User: The target is a HEPN AbiU2-like domain-containing protein from the Pseudomonas syringae group, possibly just one domain of it. Its site is a largely helical surface rich in acidic residues, and the binder is a nanobody, numbered sequentially.

Target: MFDIRNAATDIALFLSFATEIRREAVLYEQMFCDESSVAVANDTFPDTLSVIRRCVFVSVVTRLCAMFDPPESMNRENFSFAHLKTKYSDHFSDELLQDCIDIEDRVRDLGIKGFRNKLIAHHDRLAVFGDENYVHNIEQNDLPELLDSIIDLFCSLIDAMPGRGEITMTGKGAGDFSDSDNGAALLLALAVGSKK

Starting nanobody: EVQLVESGGGLVQAGGFLRLSCELRGSNIKLGNMAWFRQAPGKEREFVAGMFWTTLYAEFVKGRFTISRDNAKSTVYLQMSSLKPEDTAIYFCARANRVRVSDDESDYDYWGRGTQVTVSS

This is the structural model for those sequences.
Amino acid sequence: MFDIRNAATDIALFLSFATEIRREAVLYEQMFCDESSVAVANDTFPDTLSVIRRCVFVSVVTRLCAMFDPPESMNRENFSFAHLKTKYSDHFSDELLQDCIDIEDRVRDLGIKGFRNKLIAHHDRLAVFGDENYVHNIEQNDLPELLDSIIDLFCSLIDAMPGRGEITMTGKGAGDFSDSDNGAALLLALAVGSKK
Amino acid sequence: EVQLVESGGGLVQAGGFLRLSCELRGSNIKLGNMAWFRQAPGKEREFVAGMFWTTLYAEFVKGRFTISRDNAKSTVYLQMSSLKPEDTAIYFCARANRVRVSDDESDYDYWGRGTQVTVSS
């Protein structure tokens, strides 16, 4: 028997994962894609910030890839996109199912799984740290846009379920950085602190 | 908080060119699924072009208009060429919170105020 509280628990947990990954993707862009932030990074601690850049990028891609694991791997149930799509299949409209296909195609087109597989299987230093043309097609905004689409999908799913009005869930925009505490503010503080 | 601000409209002769711009304003929001609609006086608003991961054009466009974007500027463009008097309308920018690019205006969540395009014969 369908229970909206169980669905809300599952979807809220999945959204919390997506939101955390989105925060990391947004942080990455604030620190390493904004022209003024890049200039500060290059003028202050370029080696340190280059390592941090790669670590944040790998974390985002690896965790995003894990969200798209099959429902079961090595006799363990994965709490993934596919798992929730299967579990709540009766509540997906044709429109939401098409959105699922488009999201899954986008994950494939960005090369996210290929990049993760190279990290695991080969420990290829060029793929991890320096080969710009290696294994993925991710450009500025791609990761936050993908994560927003995933979040919007599951918000739309829960909003369409019977009993939705009996529960309260965190809305879109949860976990956004403030104007005073974000990646750009961090680099501004480094620029000020590095003046002598 | 989220705002769409169109610009680039004006008066142009038939056969001419215009580029419309739509800037998305709002902290922590990305362009996403963006579209252009238009409305001529006394007519219903109609889809022109939309873009996210895929691109869709209305049939009347027939290659005369091109939608594009600049993510760094949070701006979507409509490059209009070979303009005809029947292209005279208010052009609206819209954004949807979904993946599929749609020609149905009811699927769009945010709207700009529009920019007037007038094509003289």

Model: However plausible they seem, the structures and binding effects here are computed, not measured. Each round is compared with the reference, the best design so far.

User: Does changing the binder's aspartate 107 to asparagine weaken binding?

Model: No, it is predicted to strengthen it, and the variant becomes the reference. Neither residue at this CDR3 position touches the target steadily, and binder Asn28 loses a hydrogen bond to target Phe177, so contacts don't explain the gain. Removing negative charge may suit an acidic target.

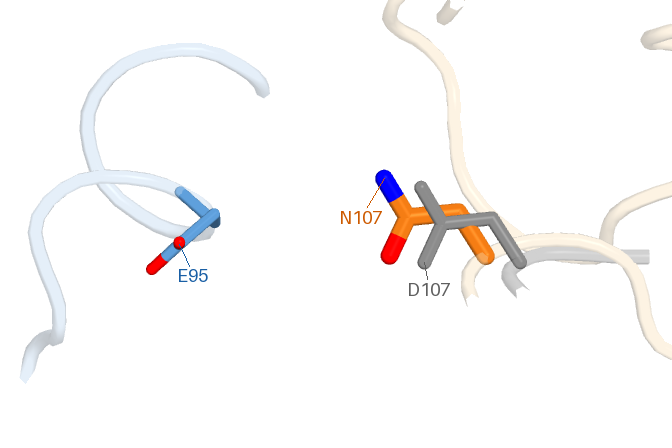
Aspartate 107 to asparagine with target Glu95, the old side chain gray, the new one orange and the target blue. Only one of the repeated predictions is pictured each time, with dashes for its possible hydrogen bonds; the text counts only contacts that most of the models share.

User: Would lysine 30 to tyrosine outcompete the reference?

Model: No, it would plausibly lose badly. In CDR1, Lys30 forms a salt bridge with target Glu29 and a hydrogen bond with Asn141. Tyrosine gives up the charge, and the variant has no reliable pose.

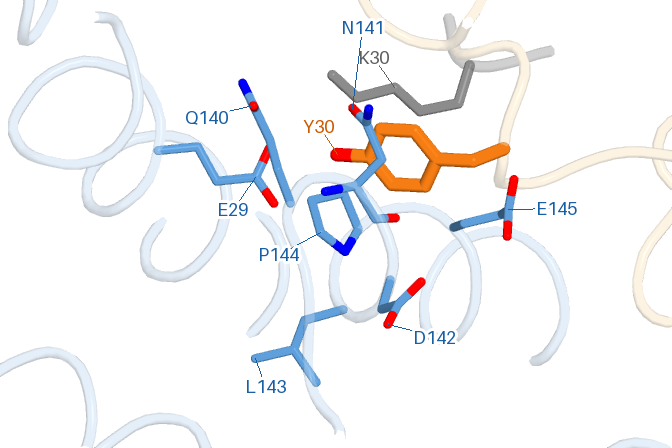
Lysine 30 to tyrosine, overlaid on the earlier pose near target Glu29, Asn141 and Pro144.

User: What is expected from asparagine 28 to threonine together with lysine 30 to tyrosine?

Model: Binding is likely improved, and both substitutions enter the reference. Thr28 keeps the backbone hydrogen bond to target Arg22, while Tyr30 lies against target Val26, Asn141, Pro144 and Glu145. Binder Gly32 gains a backbone hydrogen bond to Glu145. Since Tyr30 fails alone, the branched threonine may shape the loop to accommodate the ring. Thr28 is untested by itself.

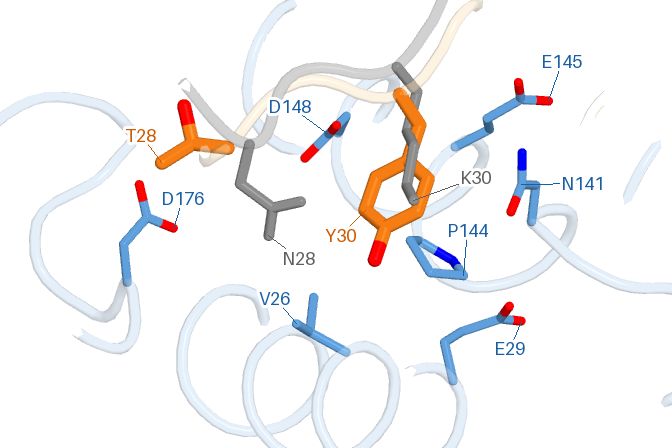
Asparagine 28 to threonine and lysine 30 to tyrosine, with target Val26, Asn141, Pro144 and Asp176.

User: Would serine 27 to arginine be a gain or a loss?

Model: A large predicted loss. Ser27, in CDR1, only grazes target Asp179. Arginine might seem a natural partner for that acid, but no convincing pose emerges, perhaps because it is too bulky.

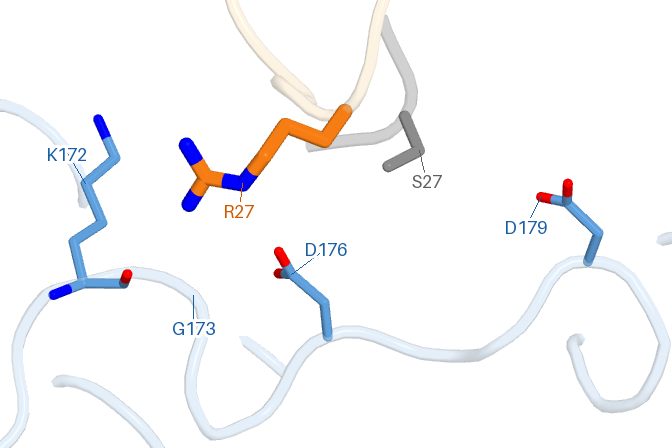
Serine 27 to arginine, overlaid on the earlier pose near target Asp176 and Asp179.

User: Does arginine 98 to lysine weaken binding?

Model: No, predicted binding is about the same, so the reference stays. In CDR3, Arg98 forms salt bridges with target Glu95 and Asp99, whereas lysine merely brushes Glu95. Those bridges apparently add little, though both residues preserve the positive charge.

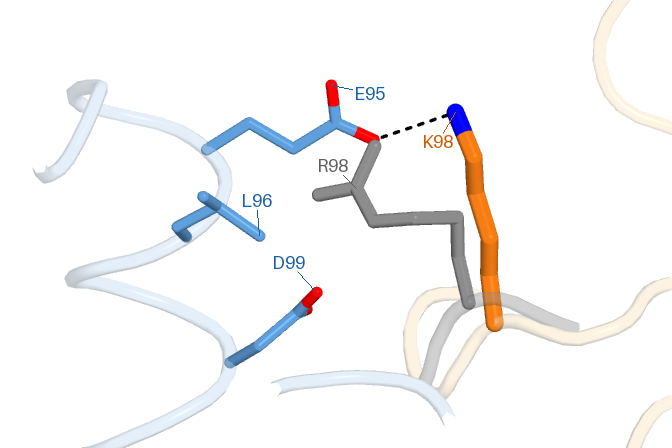
Arginine 98 to lysine, with target Glu95, Leu96 and Asp99.

User: Would serine 27 to asparagine outcompete the reference?

Model: No, it is expected to fall far behind. A faint touch on target Asp179 becomes one on Asp176, and binder Gly32 loses its hydrogen bond to target Glu145. Even a modestly larger side chain may disturb the loop.

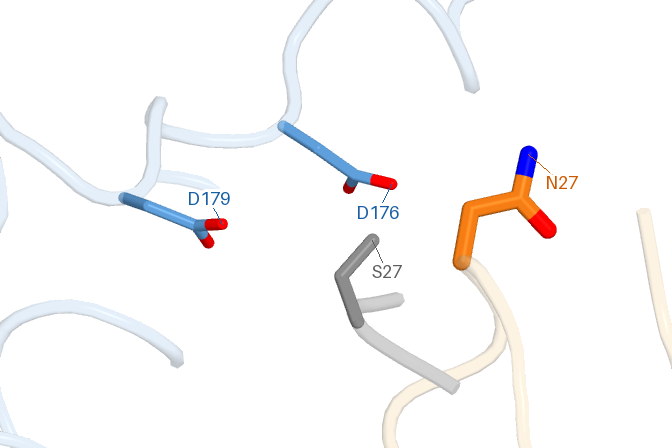
Serine 27 to asparagine, with target Asp176 and Asp179.

User: What is the expected outcome of tyrosine 30 to tryptophan with glycine 32 to leucine?

Model: Binding is likely much impaired. The reference uses Tyr30 for packing and the Gly32 backbone to bond with target Glu145, while the variant finds no dependable pose. Both substitutions add bulk to CDR1, and either could be responsible.

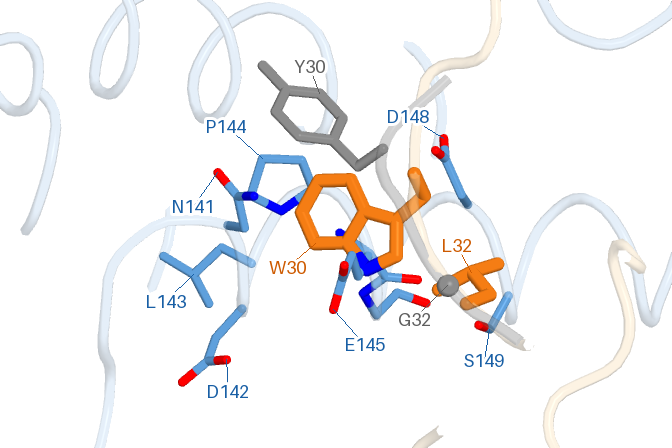
Tyrosine 30 to tryptophan and glycine 32 to leucine, overlaid on the earlier pose near target Asn141, Pro144 and Glu145.

User: Is phenylalanine 52 to lysine a gain or a loss?

Model: A large predicted gain, making this the new reference. In CDR2, Phe52 rests against target Glu145. Lysine keeps that contact and adds a hydrogen bond to target Ser149, and its charge probably suits these acidic surroundings better than a nonpolar ring.

CDR1 adjusts too. Tyr30 and Gly32 let go of target Glu145, but Ser27 now hydrogen-bonds to target Gln30 and Asp179, and the Leu31 backbone to target Asn141.

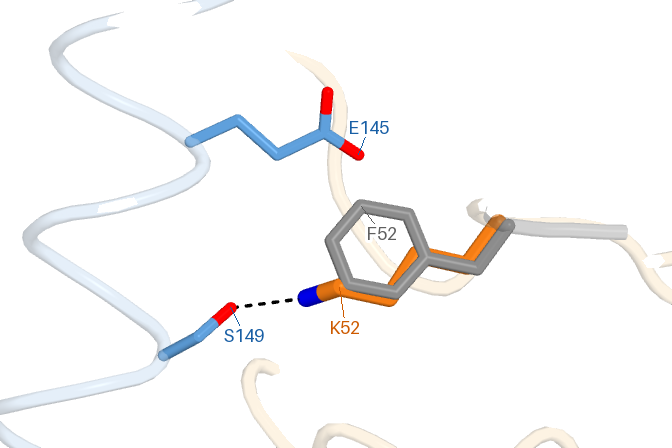
Phenylalanine 52 to lysine, with target Glu145 and Ser149.

User: Does tryptophan 53 to tyrosine weaken binding?

Model: Yes, greatly, by prediction. Trp53 in CDR2 nestles against target Asp102, Ile103, Arg106, Leu146 and Ser149. With tyrosine the pose becomes uncertain, suggesting that a smaller ring cannot cover this partly hydrophobic patch.

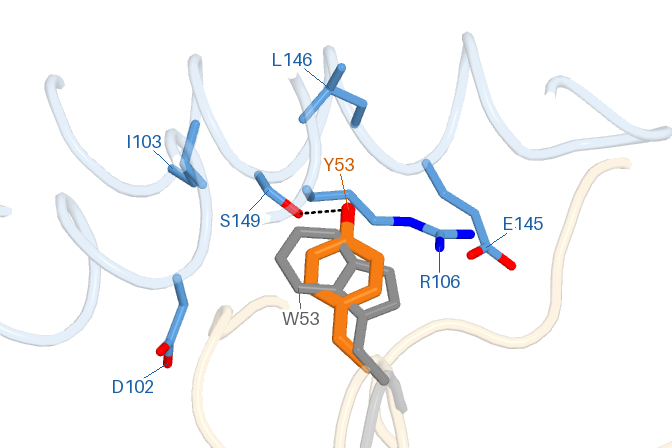
Tryptophan 53 to tyrosine, with target Asp102, Ile103, Arg106 and Leu146.

User: Would tyrosine 30 to leucine plus leucine 31 to serine outcompete the reference?

Model: No, it would plausibly lose by a wide margin. Tyr30 covers target Val26, Glu29, Asn141 and Pro144, and the Leu31 backbone bonds to Asn141. The variant has no trustworthy pose. Lost ring packing or a looser loop could be the cause, but the two substitutions cannot be separated.

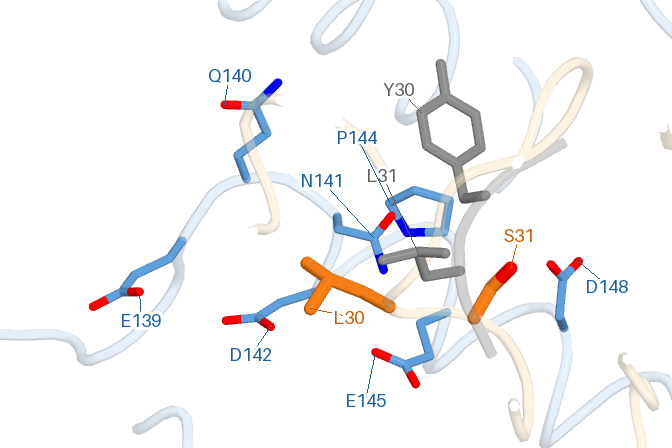
Tyrosine 30 to leucine and leucine 31 to serine, overlaid on the earlier pose near target Asn141 and Pro144.

User: What is expected from isoleucine 29 to aspartate?

Model: Binding is likely much impaired. Ile29 hardly reaches target Arg22, and aspartate makes no lasting contact. The pose shifts: binder Tyr30 picks up target Asp148, but binder Ser27 and Thr28 lose their hydrogen bonds to target Gln30, Asp179 and Arg22. Isoleucine may support CDR1 from within, a role that suits a charged residue poorly.

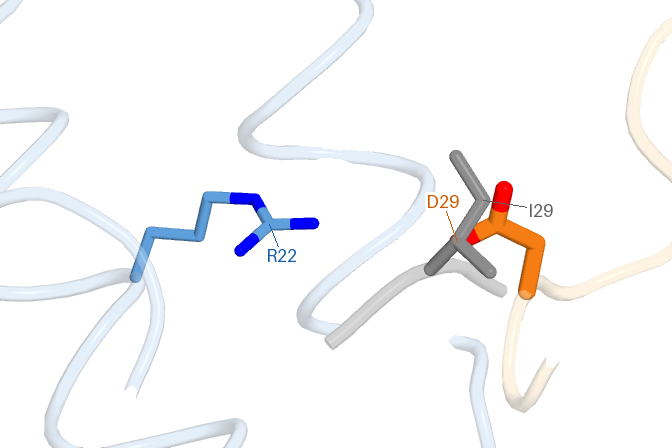
Isoleucine 29 to aspartate, with target Arg22.

User: Would serine 27 to alanine be a gain or a loss?

Model: A large loss, as modelled. The hydrogen bonds to target Gln30 and Asp179 vanish, the pose moves, and binder Thr28 releases target Arg22, Val26 and Asp176. Considered alongside arginine and asparagine, this suggests the position needs both small size and a hydroxyl.

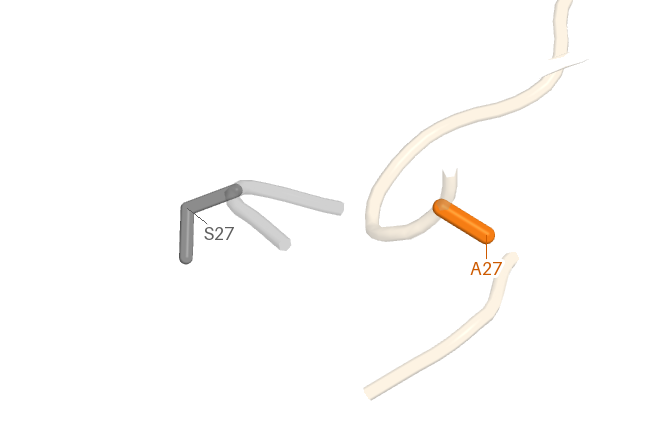
Serine 27 to alanine, with the old binder overlaid on the new pose and no target residue near enough to draw.

User: Does asparagine 97 to leucine weaken binding?

Model: Yes, predicted binding is far weaker. Asn97 in CDR3 sits against target Asp152, which leucine scarcely touches, and binder Ser27 loses its bond to target Asp179. A nonpolar side chain is probably a poor neighbor for the carboxylate.

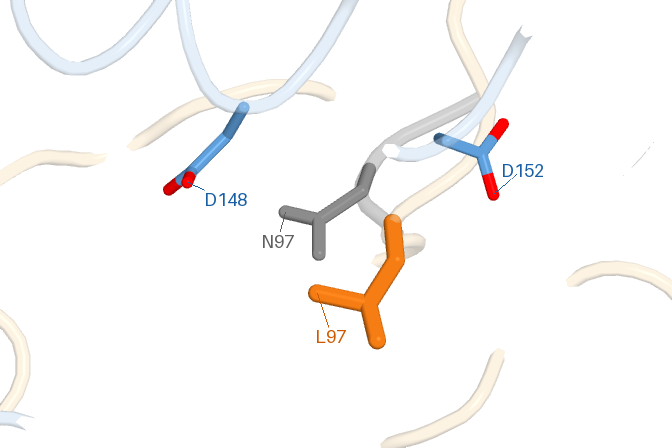
Asparagine 97 to leucine, with target Asp148 and Asp152.

User: Would valine 99 to phenylalanine outcompete the reference?

Model: No, it is expected to lose heavily. Val99 in CDR3 fits against target Asp99, Asp102, Ile103 and Ser149. Phenylalanine trades Asp102 for Asp152, adding a backbone hydrogen bond there, but binder Ser27 and Thr28 lose bonds to target Gln30, Asp179 and Arg22. The larger ring may gain local contact at the expense of CDR1.

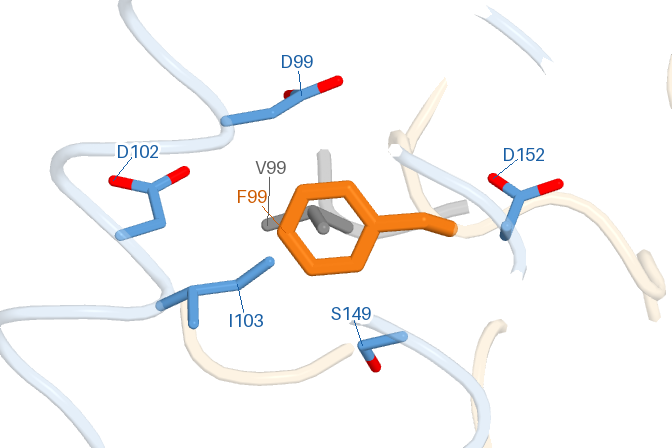
Valine 99 to phenylalanine, with target Asp99, Asp102, Ile103, Ser149 and Asp152.

User: What is the expected outcome of asparagine 97 to arginine?

Model: Binding is likely comparable, and the reference stays. Arginine keeps the contact with target Asp152. Binder Arg100 gains a salt bridge to target Asp102, while binder Arg95 loses one to target Asp148, perhaps an even trade. Given the leucine result, polarity seems to matter more here than size.

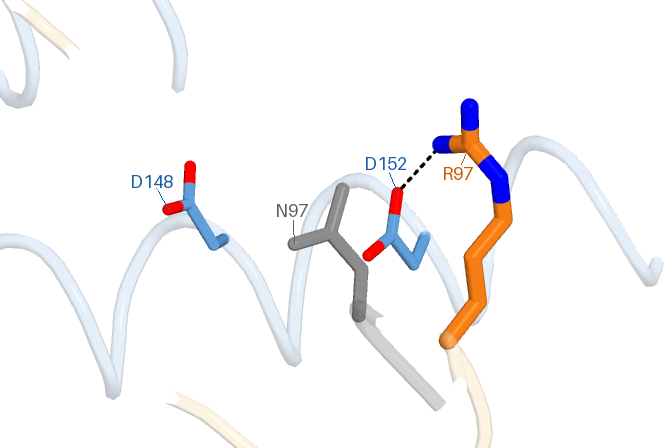
Asparagine 97 to arginine, with target Asp148 and Asp152.

User: Which design is best overall?

Model: The one carrying asparagine 28 to threonine, lysine 30 to tyrosine, phenylalanine 52 to lysine and aspartate 107 to asparagine. It is predicted to bind far better than the start, with a confidently modelled interface.

Final nanobody: EVQLVESGGGLVQAGGFLRLSCELRGSTIYLGNMAWFRQAPGKEREFVAGMKWTTLYAEFVKGRFTISRDNAKSTVYLQMSSLKPEDTAIYFCARANRVRVSDDESNYDYWGRGTQVTVSS

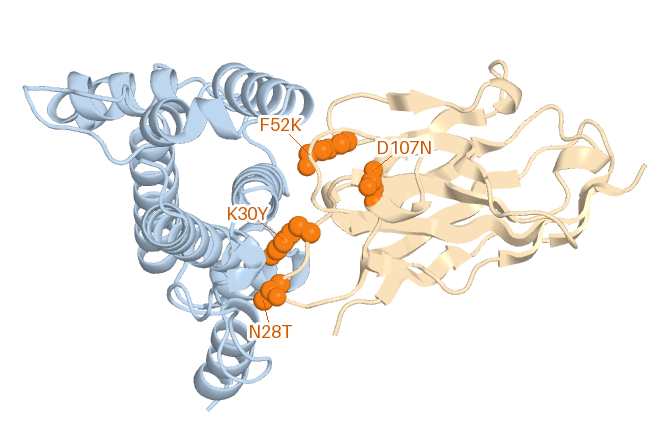
The whole final complex, with the target pale blue, the binder pale orange and side chains that differ from the start as orange spheres.

User: What does this target want from a binder?

Model: The predictions favor polar or positive side chains facing its acids, with closely fitted packing between them. In the binder, that means Lys52 by target Glu145 and Ser149, a polar residue at 97 by target Asp152, and neutral Asn107 over aspartate. Binder Arg69 and Arg95 supply salt bridges to target Glu145 and Asp148.

For packing, they favor the broad Trp53 and compact Val99 around target Ile103. In CDR1, they favor the small hydroxyl of Ser27, a hydrophobic Ile29, and Tyr30 paired with Thr28.

They argue against replacing Ser27, putting an acid at 29, shrinking the ring at 53, placing leucine at 97 or adding bulk at 99. Extra positive charge alone is not enough, since it appears to help only where the side chain fits.